# Reading a nanobody interface on PQQ-dependent glucose dehydrogenase

The target, PQQ-dependent glucose dehydrogenase or possibly one domain of it: MLKYLPIAALSLFAAALTAAPASAQDAAAGAKLYASNCSACHGPDRAGMPGTFPALTDVNKRLDPKQIKEKIQKGGGLMPPFGQLSQKDVEDIAAFLKQ

The starting binder, a nanobody: QVQLAETGGGLVQPGGARTLSCAASESIASARMSGWYRQAPGKPRELVAEIRRDGKIKYGDSLKGRFTISRDNAANTVNLQMNNLAPEDTALYYCNALYYRGGKPRLYWGQGTQVTVSS

In silico complex, binder last:
Amino acid sequence: MLKYLPIAALSLFAAALTAAPASAQDAAAGAKLYASNCSACHGPDRAGMPGTFPALTDVNKRLDPKQIKEKIQKGGGLMPPFGQLSQKDVEDIAAFLKQ
Amino acid sequence: QVQLAETGGGLVQPGGARTLSCAASESIASARMSGWYRQAPGKPRELVAEIRRDGKIKYGDSLKGRFTISRDNAANTVNLQMNNLAPEDTALYYCNALYYRGGKPRLYWGQGTQVTVSS
Repeated sequence: MLKYLPIAALSLFAAALTAAPASAQDAAAGAKLYASNCSACHGPDRAGMPGTFPALTDVNKRLDPKQIKEKIQKGGGLMPPFGQLSQKDVEDIAAFLKQ
Repeated sequence: QVQLAETGGGLVQPGGARTLSCAASESIASARMSGWYRQAPGKPRELVAEIRRDGKIKYGDSLKGRFTISRDNAANTVNLQMNNLAPEDTALYYCNALYYRGGKPRLYWGQGTQVTVSS
């Protein structure tokens, strides 16, 4: 009896488990991106420059992560759109700003 | 890249006037914003005045009516006229300018010029 198993299920299960998002938000990478892209205006302590650039110390209480991402991507006023930052970069910055 | 150099500081009598000038090494007309901040010892830095590329002006809350910002594109300067000076105006005055370079904001600062109003 020449029985074969056409079981492709092995590849399905293994791929799904290993695809767990190792690309999840990385606040340490976000801190570096913040320093190079954001801190000149918002300050290394996120205190901003009163009257000109808002503080970001409480931004996670005012905006959810999607809104933070949209603000970074679209800009507004004196803040340029950051089109050169990848989706991952923006998510990492948002993770940093939640701390 | 961009150098900003403040001049015009020094000792002034109460009630006096003084003009600060900030010379830019690149076109000040192309800056998205330029302006003046000040910092007294032991106090946070505060906005004095800013002028945007489109000419919109903003003054610090406590400084309205005494200070006037202007931009001189021919001399490549941003200037602060200060009138009716008082001892509380004693501070280190910084010029700044915001430029976009390659889609990235670049904020430049001068080294500051001291204004001292004698008591």

The site spans the target's helical residues Ser36, Asn37, Ala40 and Cys41, and loops around Met49 to Phe53 and Gly77 to Gln84. The nanobody meets it with its CDR loops and part of its framework. All swaps are in the nanobody, numbered sequentially rather than by an antibody scheme.

Every structure and effect on binding here is a computer prediction, not a measurement.

## 1. Pro105Phe and Leu107Phe

What happens to binding if we make Pro105Phe and Leu107Phe in the starting design? It is predicted to get much weaker.

In CDR3, Pro105 rests against the target's Pro80 and Phe82, and Leu107 against its Ala40, Cys41, Met49 and Phe53. The mutant has no reliable pose. The rings may be too bulky here, though we cannot blame either alone.

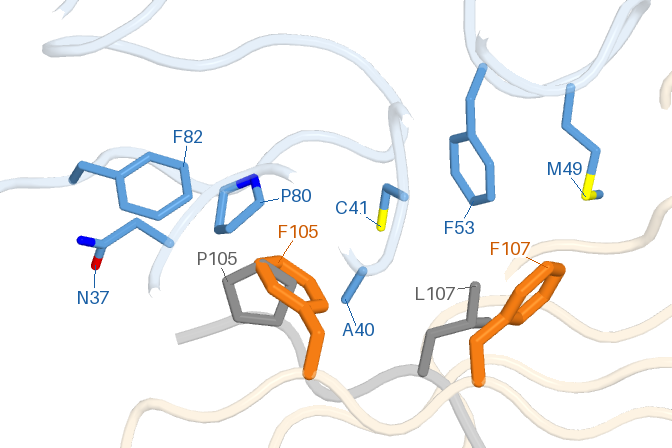
Pro105Phe and Leu107Phe near the target's Cys41, Phe53 and Phe82, with old side chains gray, new ones orange and target residues blue. Throughout, dashed lines are the polar contacts of just the one model drawn; the discussion ignores those that don't recur across predictions.

## 2. Glu50Val and Lys104Tyr

True or false: Glu50Val with Lys104Tyr would cost some binding? True, the prediction is a loss.

Glu50 in CDR2 hydrogen-bonds to the target's Thr52, while Lys104 in CDR3 lies against its Asn37. Valine's side chain cannot make that bond, which may matter, but the pose is too uncertain to say. The starting design remains the running best.

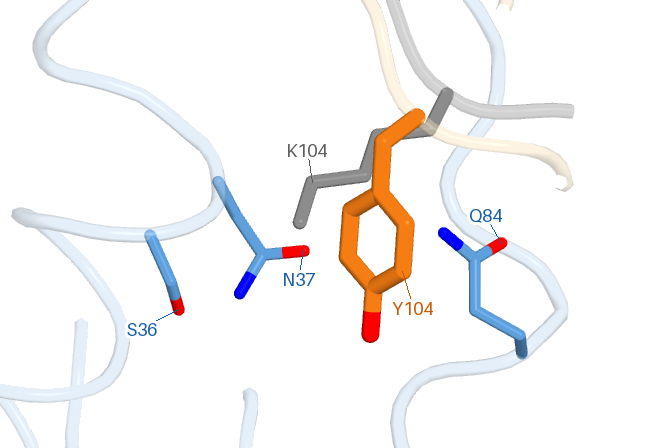
Lys104Tyr with the target's Ser36, Asn37 and Gln84.

## 3. Glu50Gln

Is Glu50Gln affinity-enhancing, affinity-reducing or neutral? Affinity-enhancing, as modelled.

Glutamine keeps the hydrogen bond to the target's Thr52 while shedding the negative charge. The binder's Tyr37 gains a bond to the backbone of the target's Pro50, and Pro105 reaches the target's Cys41. A neutral amide is plausibly easier to bury than a carboxylate. Gln50 is carried forward.

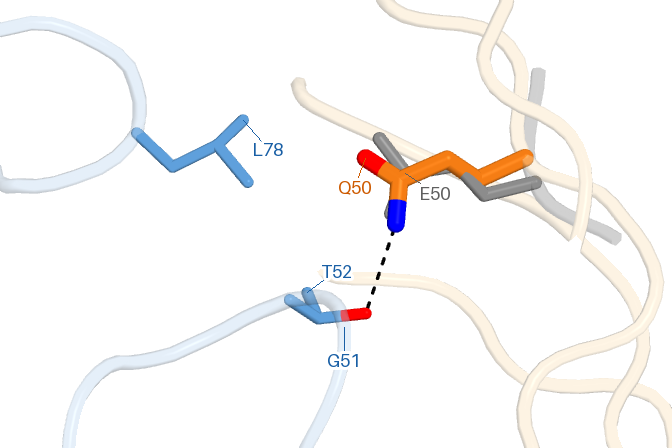
Glu50Gln with the target's Gly51, Thr52 and Leu78.

## 4. Gln50Glu and Tyr100Glu

Does the mutant with Gln50Glu and Tyr100Glu bind better than the running best? No, it is predicted to be the poorer binder.

Glu50 still bonds to the target's Thr52. In CDR3, Tyr100 bonds to the backbone of the target's Leu78 and leans on its Pro80, whereas Glu100 only grazes Pro80. The binder's Arg32 picks up both contacts. Undoing the earlier gain could explain the loss, so Glu100's share is unclear.

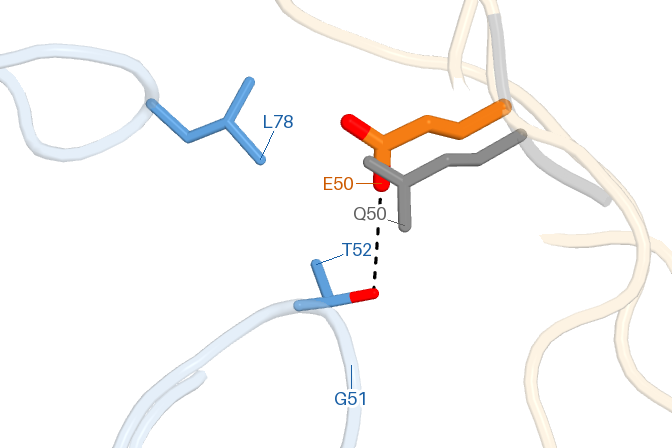
Gln50Glu with the target's Gly51, Thr52 and Leu78.

## 5. Asn96Met

How would you sum up the effect of Asn96Met? Enhanced binding, by prediction.

At the base of CDR3, both side chains merely brush the target's Met49. The binder's Met33 loses contact with the target's Phe53, and Tyr37 loses its bond to the target's Pro50. Methionine may suit these nonpolar surroundings better, but the contacts do not explain the gain. Met96 joins the running best.

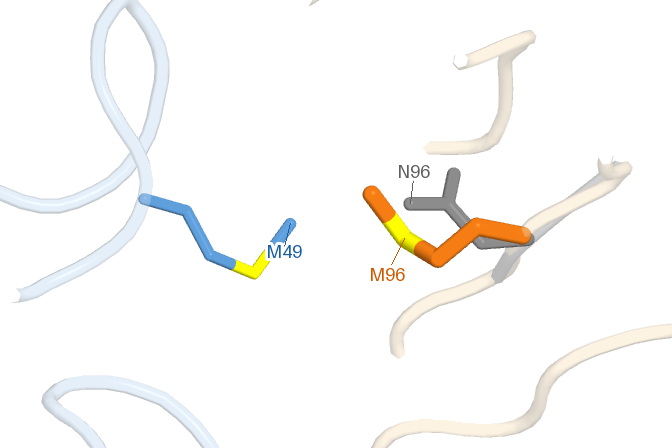
Asn96Met beside the target's Met49.

## 6. Gln50Glu and Arg52Leu

What happens to binding with Gln50Glu and Arg52Leu? It is expected to weaken.

Position 50 keeps its bond to the target's Thr52 but is charged again. Arg52 in CDR2 lies against the target's Leu78, which the shorter leucine scarcely reaches. Either change could be responsible.

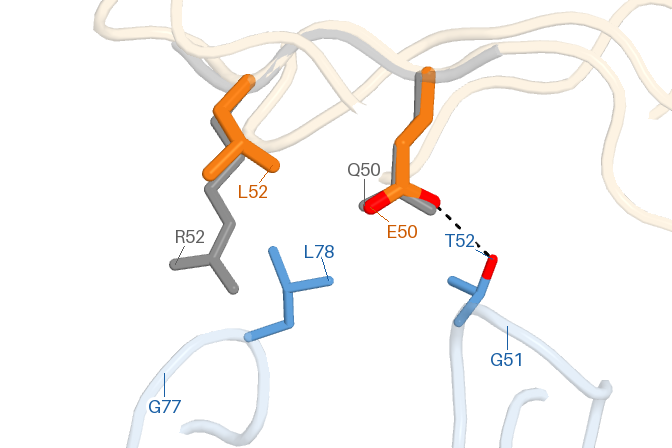
Gln50Glu and Arg52Leu with the target's Thr52, Gly77 and Leu78.

## 7. Tyr100Arg

True or false: Tyr100Arg would cost some binding? False, predicted binding is retained at about the same level.

Arginine stays against the target's Pro80 and extends to its Pro81, trading the backbone bond at Leu78 for one at Pro81. The binder's Arg32 again takes up the Leu78 bond and meets Pro80. The exchange appears even, and the running best keeps Tyr100.

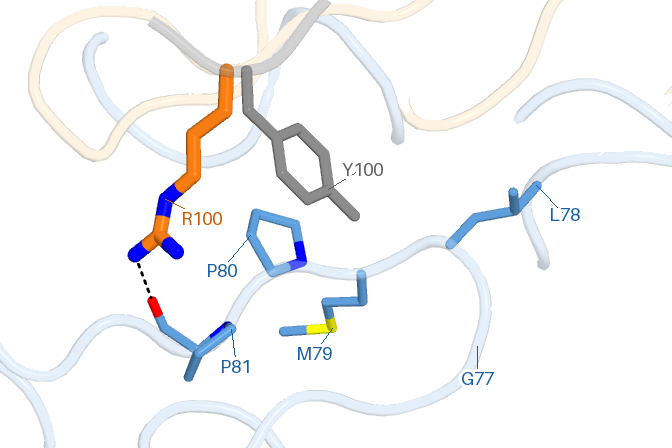
Tyr100Arg with the target's Leu78, Pro80 and Pro81.

## 8. Gln50Glu and Pro105Val

How would you classify Gln50Glu with Pro105Val? As affinity-reducing, in the prediction.

This time Glu50 loses the bond to the target's Thr52. Val105 keeps proline's contacts with the target's Pro80 and Phe82 but misses Cys41. The binder's Leu98 and Tyr100 lose their hold on the target's Leu78, though Arg32 moves in. The interface seems to shift, and both swaps are suspects.

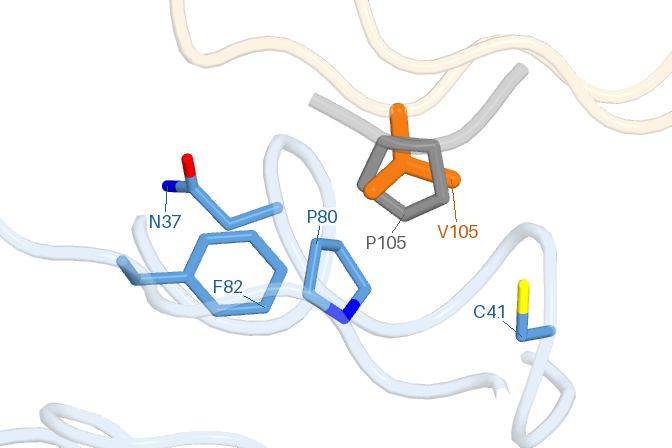
Pro105Val with the target's Cys41, Pro80 and Phe82.

## 9. Arg52His and Tyr99Phe

Is the mutant with Arg52His and Tyr99Phe a better binder than the running best? Yes, it is predicted to be.

His52 maintains arginine's contact with the target's Leu78, and the binder's Arg32 now settles there too. A compact, largely uncharged ring may suit that leucine. Position 99 in CDR3 has no lasting target contact before or after, but could act through the loop's shape. Both swaps go forward, sharing the credit.

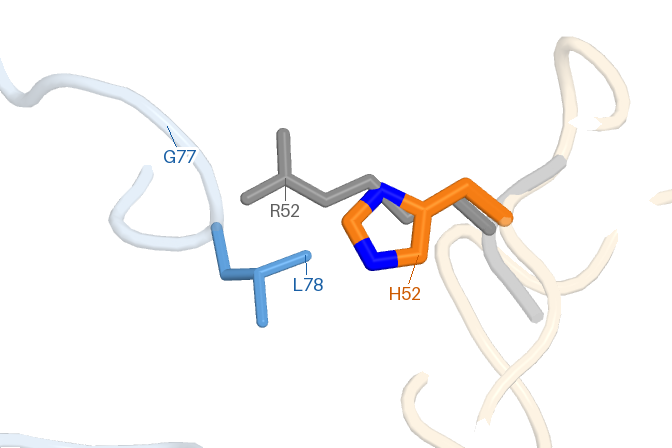
Arg52His with the target's Gly77 and Leu78.

## 10. Met33Gln and Gly103Lys

What is the consequence of Met33Gln with Gly103Lys? Sharply reduced binding is predicted.

Met33 in CDR1 gives the target's Leu78 a nonpolar partner, and Gly103 in CDR3 skims its Pro80, Pro81 and Gln84. No dependable pose emerges for the mutant. An amide may be a poor neighbour for leucine, or the loop may need glycine's small size and flexibility.

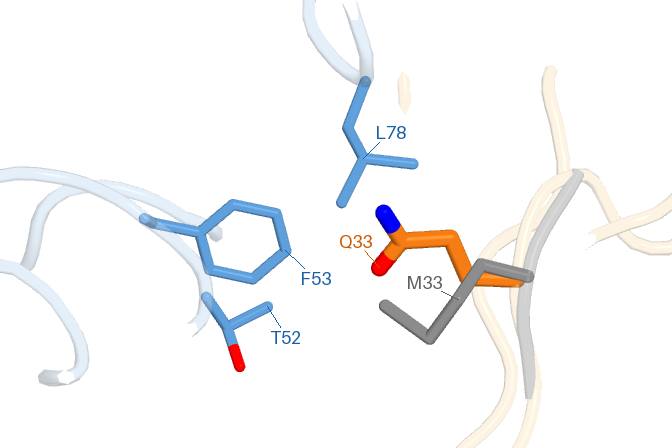
Met33Gln laid onto the earlier design's pose, with the target's Thr52, Phe53 and Leu78.

## 11. Pro105Asn

What happens to binding if we go with Pro105Asn? It is computed to get much weaker.

Proline touches the target's Cys41, Pro80 and Phe82. Asparagine keeps only Pro80 and bonds to the backbone of the target's Leu78, while the binder's Tyr100 loses its own bond there. Tyr37 regains its bond to the target's Pro50. This lone swap suggests that new hydrogen bonds cannot make up for proline's nonpolar fit or its stiffening of the loop.

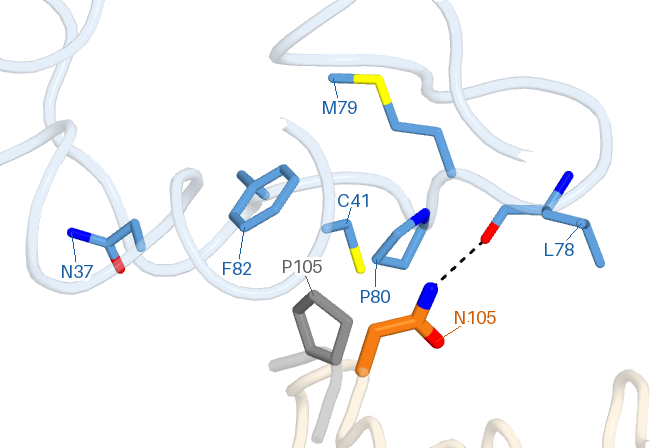
Pro105Asn with the target's Cys41, Leu78, Pro80 and Phe82.

## 12. Tyr100Leu and Leu107Val

True or false: Tyr100Leu with Leu107Val would cost some binding? False, the mutant is predicted to gain.

Leu100 keeps the contact with the target's Pro80 but cannot bond to the backbone of its Leu78. The binder's Arg32 supplies that bond and also meets Pro80, while Leu98 loses touch with Leu78. Val107 lies against the target's Phe53, as leucine did. Smaller side chains may let the surfaces fit more closely, though neither swap is tested alone. Both enter the running best.

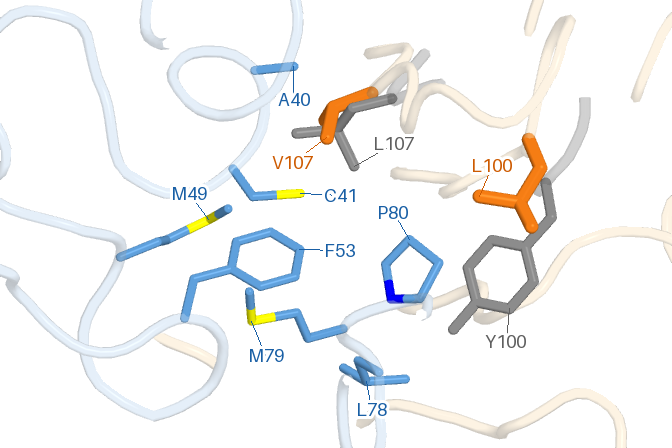
Leu107Val and Tyr100Leu with the target's Phe53, Leu78 and Pro80.

## 13. Leu100Phe and Arg106Asn

Is Leu100Phe with Arg106Asn affinity-enhancing, affinity-reducing or neutral? Affinity-reducing, as computed.

Phe100 still meets the target's Pro80, but the binder's Arg32 loses both Pro80 and its bond to the target's Leu78, even as Leu98 returns to Leu78. In CDR3, Asn106 drops arginine's faint contact with the target's Ser36. The ring may crowd out Arg32, although Asn106 could contribute.

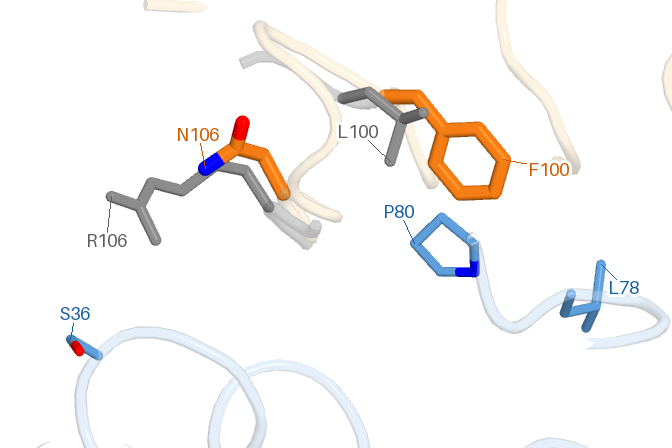
Leu100Phe and Arg106Asn with the target's Ser36, Leu78 and Pro80.

## 14. Leu100Ile and Pro105Val

Does the mutant with Leu100Ile and Pro105Val beat the running best? No, it is predicted to bind far more poorly.

Ile100 preserves the contact with the target's Pro80. Val105 touches the target's Cys41 and Pro80, where proline touched Cys41 and Phe82, and the binder's Val107 comes away from the target's Phe53. Losing proline may reshape CDR3, but isoleucine's part cannot be separated.

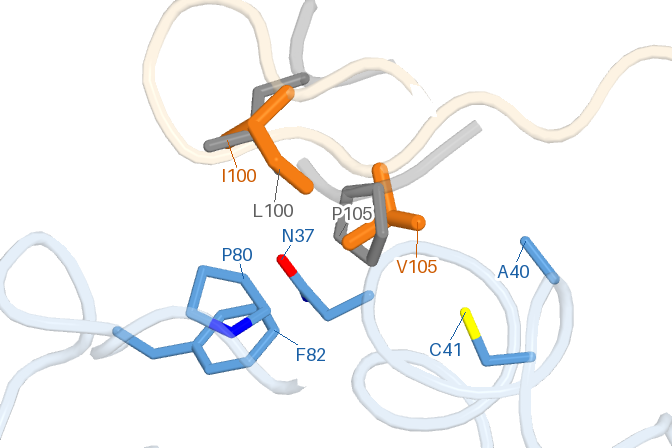
Pro105Val and Leu100Ile with the target's Cys41, Pro80 and Phe82.

## 15. Arg106Lys

How would you sum up Arg106Lys? Predicted binding is essentially unaltered.

Arginine only brushes the target's Ser36, and lysine keeps the positive charge without any persistent contact. There seems little to lose here. The running best retains Arg106.

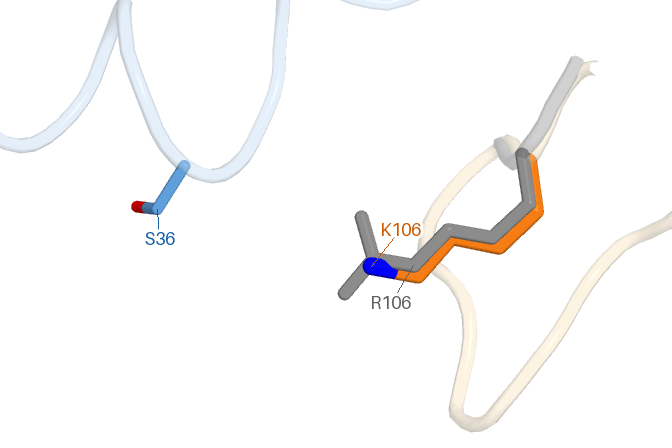
Arg106Lys near the target's Ser36.

## 16. Arg106Tyr

What happens to binding with Arg106Tyr? Nothing much, according to the prediction.

Tyrosine also gives up the glancing contact with the target's Ser36 and finds no other partner. The charge is now gone too, suggesting that the interface does not rely on it. Arg106 stays.

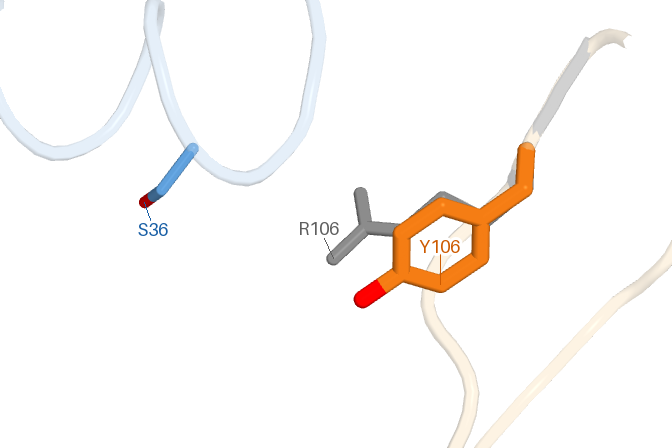
Arg106Tyr near the target's Ser36.

## 17. Leu98Phe and Pro105Lys

True or false: Leu98Phe with Pro105Lys would cost some binding? True, and the predicted loss is large.

In CDR3, Leu98 sits against the target's Phe53, and Pro105 against its Cys41 and Phe82. The mutant cannot be placed with confidence. A flexible, charged lysine seems ill suited to proline's niche, so we learn little about Phe98 itself.

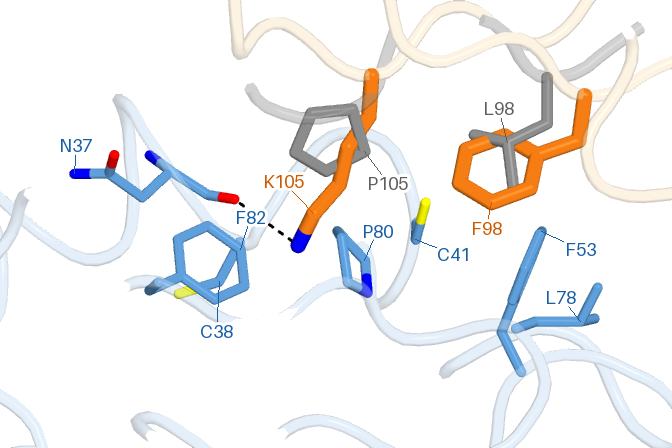
Pro105Lys and Leu98Phe with the target's Cys41, Phe53 and Phe82.

## 18. Gly102Gln

Where would you class Gly102Gln? As neutral for predicted affinity.

Glycine and glutamine alike only graze the target's Gln84. This part of CDR3 apparently has room for a side chain but offers it no partner, and Gly102 remains.

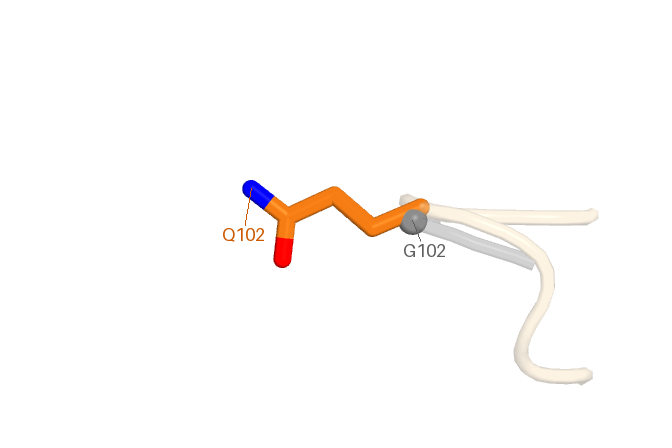
Gly102Gln, with no target residue close enough to be drawn.

## What this target wants from a binder

The best design overall is mutant 12, carrying Glu50Gln, Arg52His, Asn96Met, Tyr99Phe, Tyr100Leu and Leu107Val. It has a confidently modelled interface and is predicted to bind far better than the start.

Its sequence: QVQLAETGGGLVQPGGARTLSCAASESIASARMSGWYRQAPGKPRELVAQIHRDGKIKYGDSLKGRFTISRDNAANTVNLQMNNLAPEDTALYYCMALFLRGGKPRVYWGQGTQVTVSS

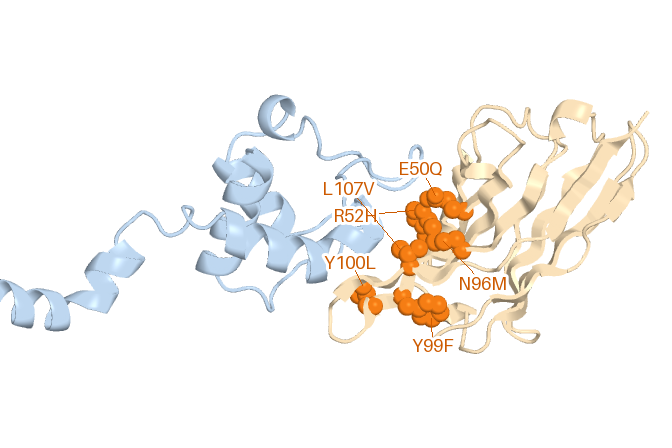
The final complex, with the target pale blue, the binder pale orange and side chains that differ from the start as orange spheres.

The predictions favor modestly sized nonpolar side chains across CDR3. The binder's Met96, Leu98 and Val107 gather around the target's Phe53, with Met96 and the framework's Trp109 against its Met49. Leu100 covers the target's Pro80, and Pro105 fits against its Cys41 and Phe82. The binder's Met33 and His52 flank the target's Leu78.

Around this core they favor well-placed polar groups. The binder's neutral Gln50 and its Tyr37 bond to the target's Thr52, Lys58 to the backbone of its Gly51, and Arg32 to the backbone of its Gly77 and Leu78. The backbone of the binder's Gly103 bonds to the target's Gln84.

Above all, they argue against replacing Pro105 or restoring the negative charge at position 50. Phenylalanine at 98, 100 or 107, glutamine at 33 and lysine at 103 also warrant caution, though each is seen only alongside another swap. Positions 102 and 106 look tolerant, with little predicted gain on offer.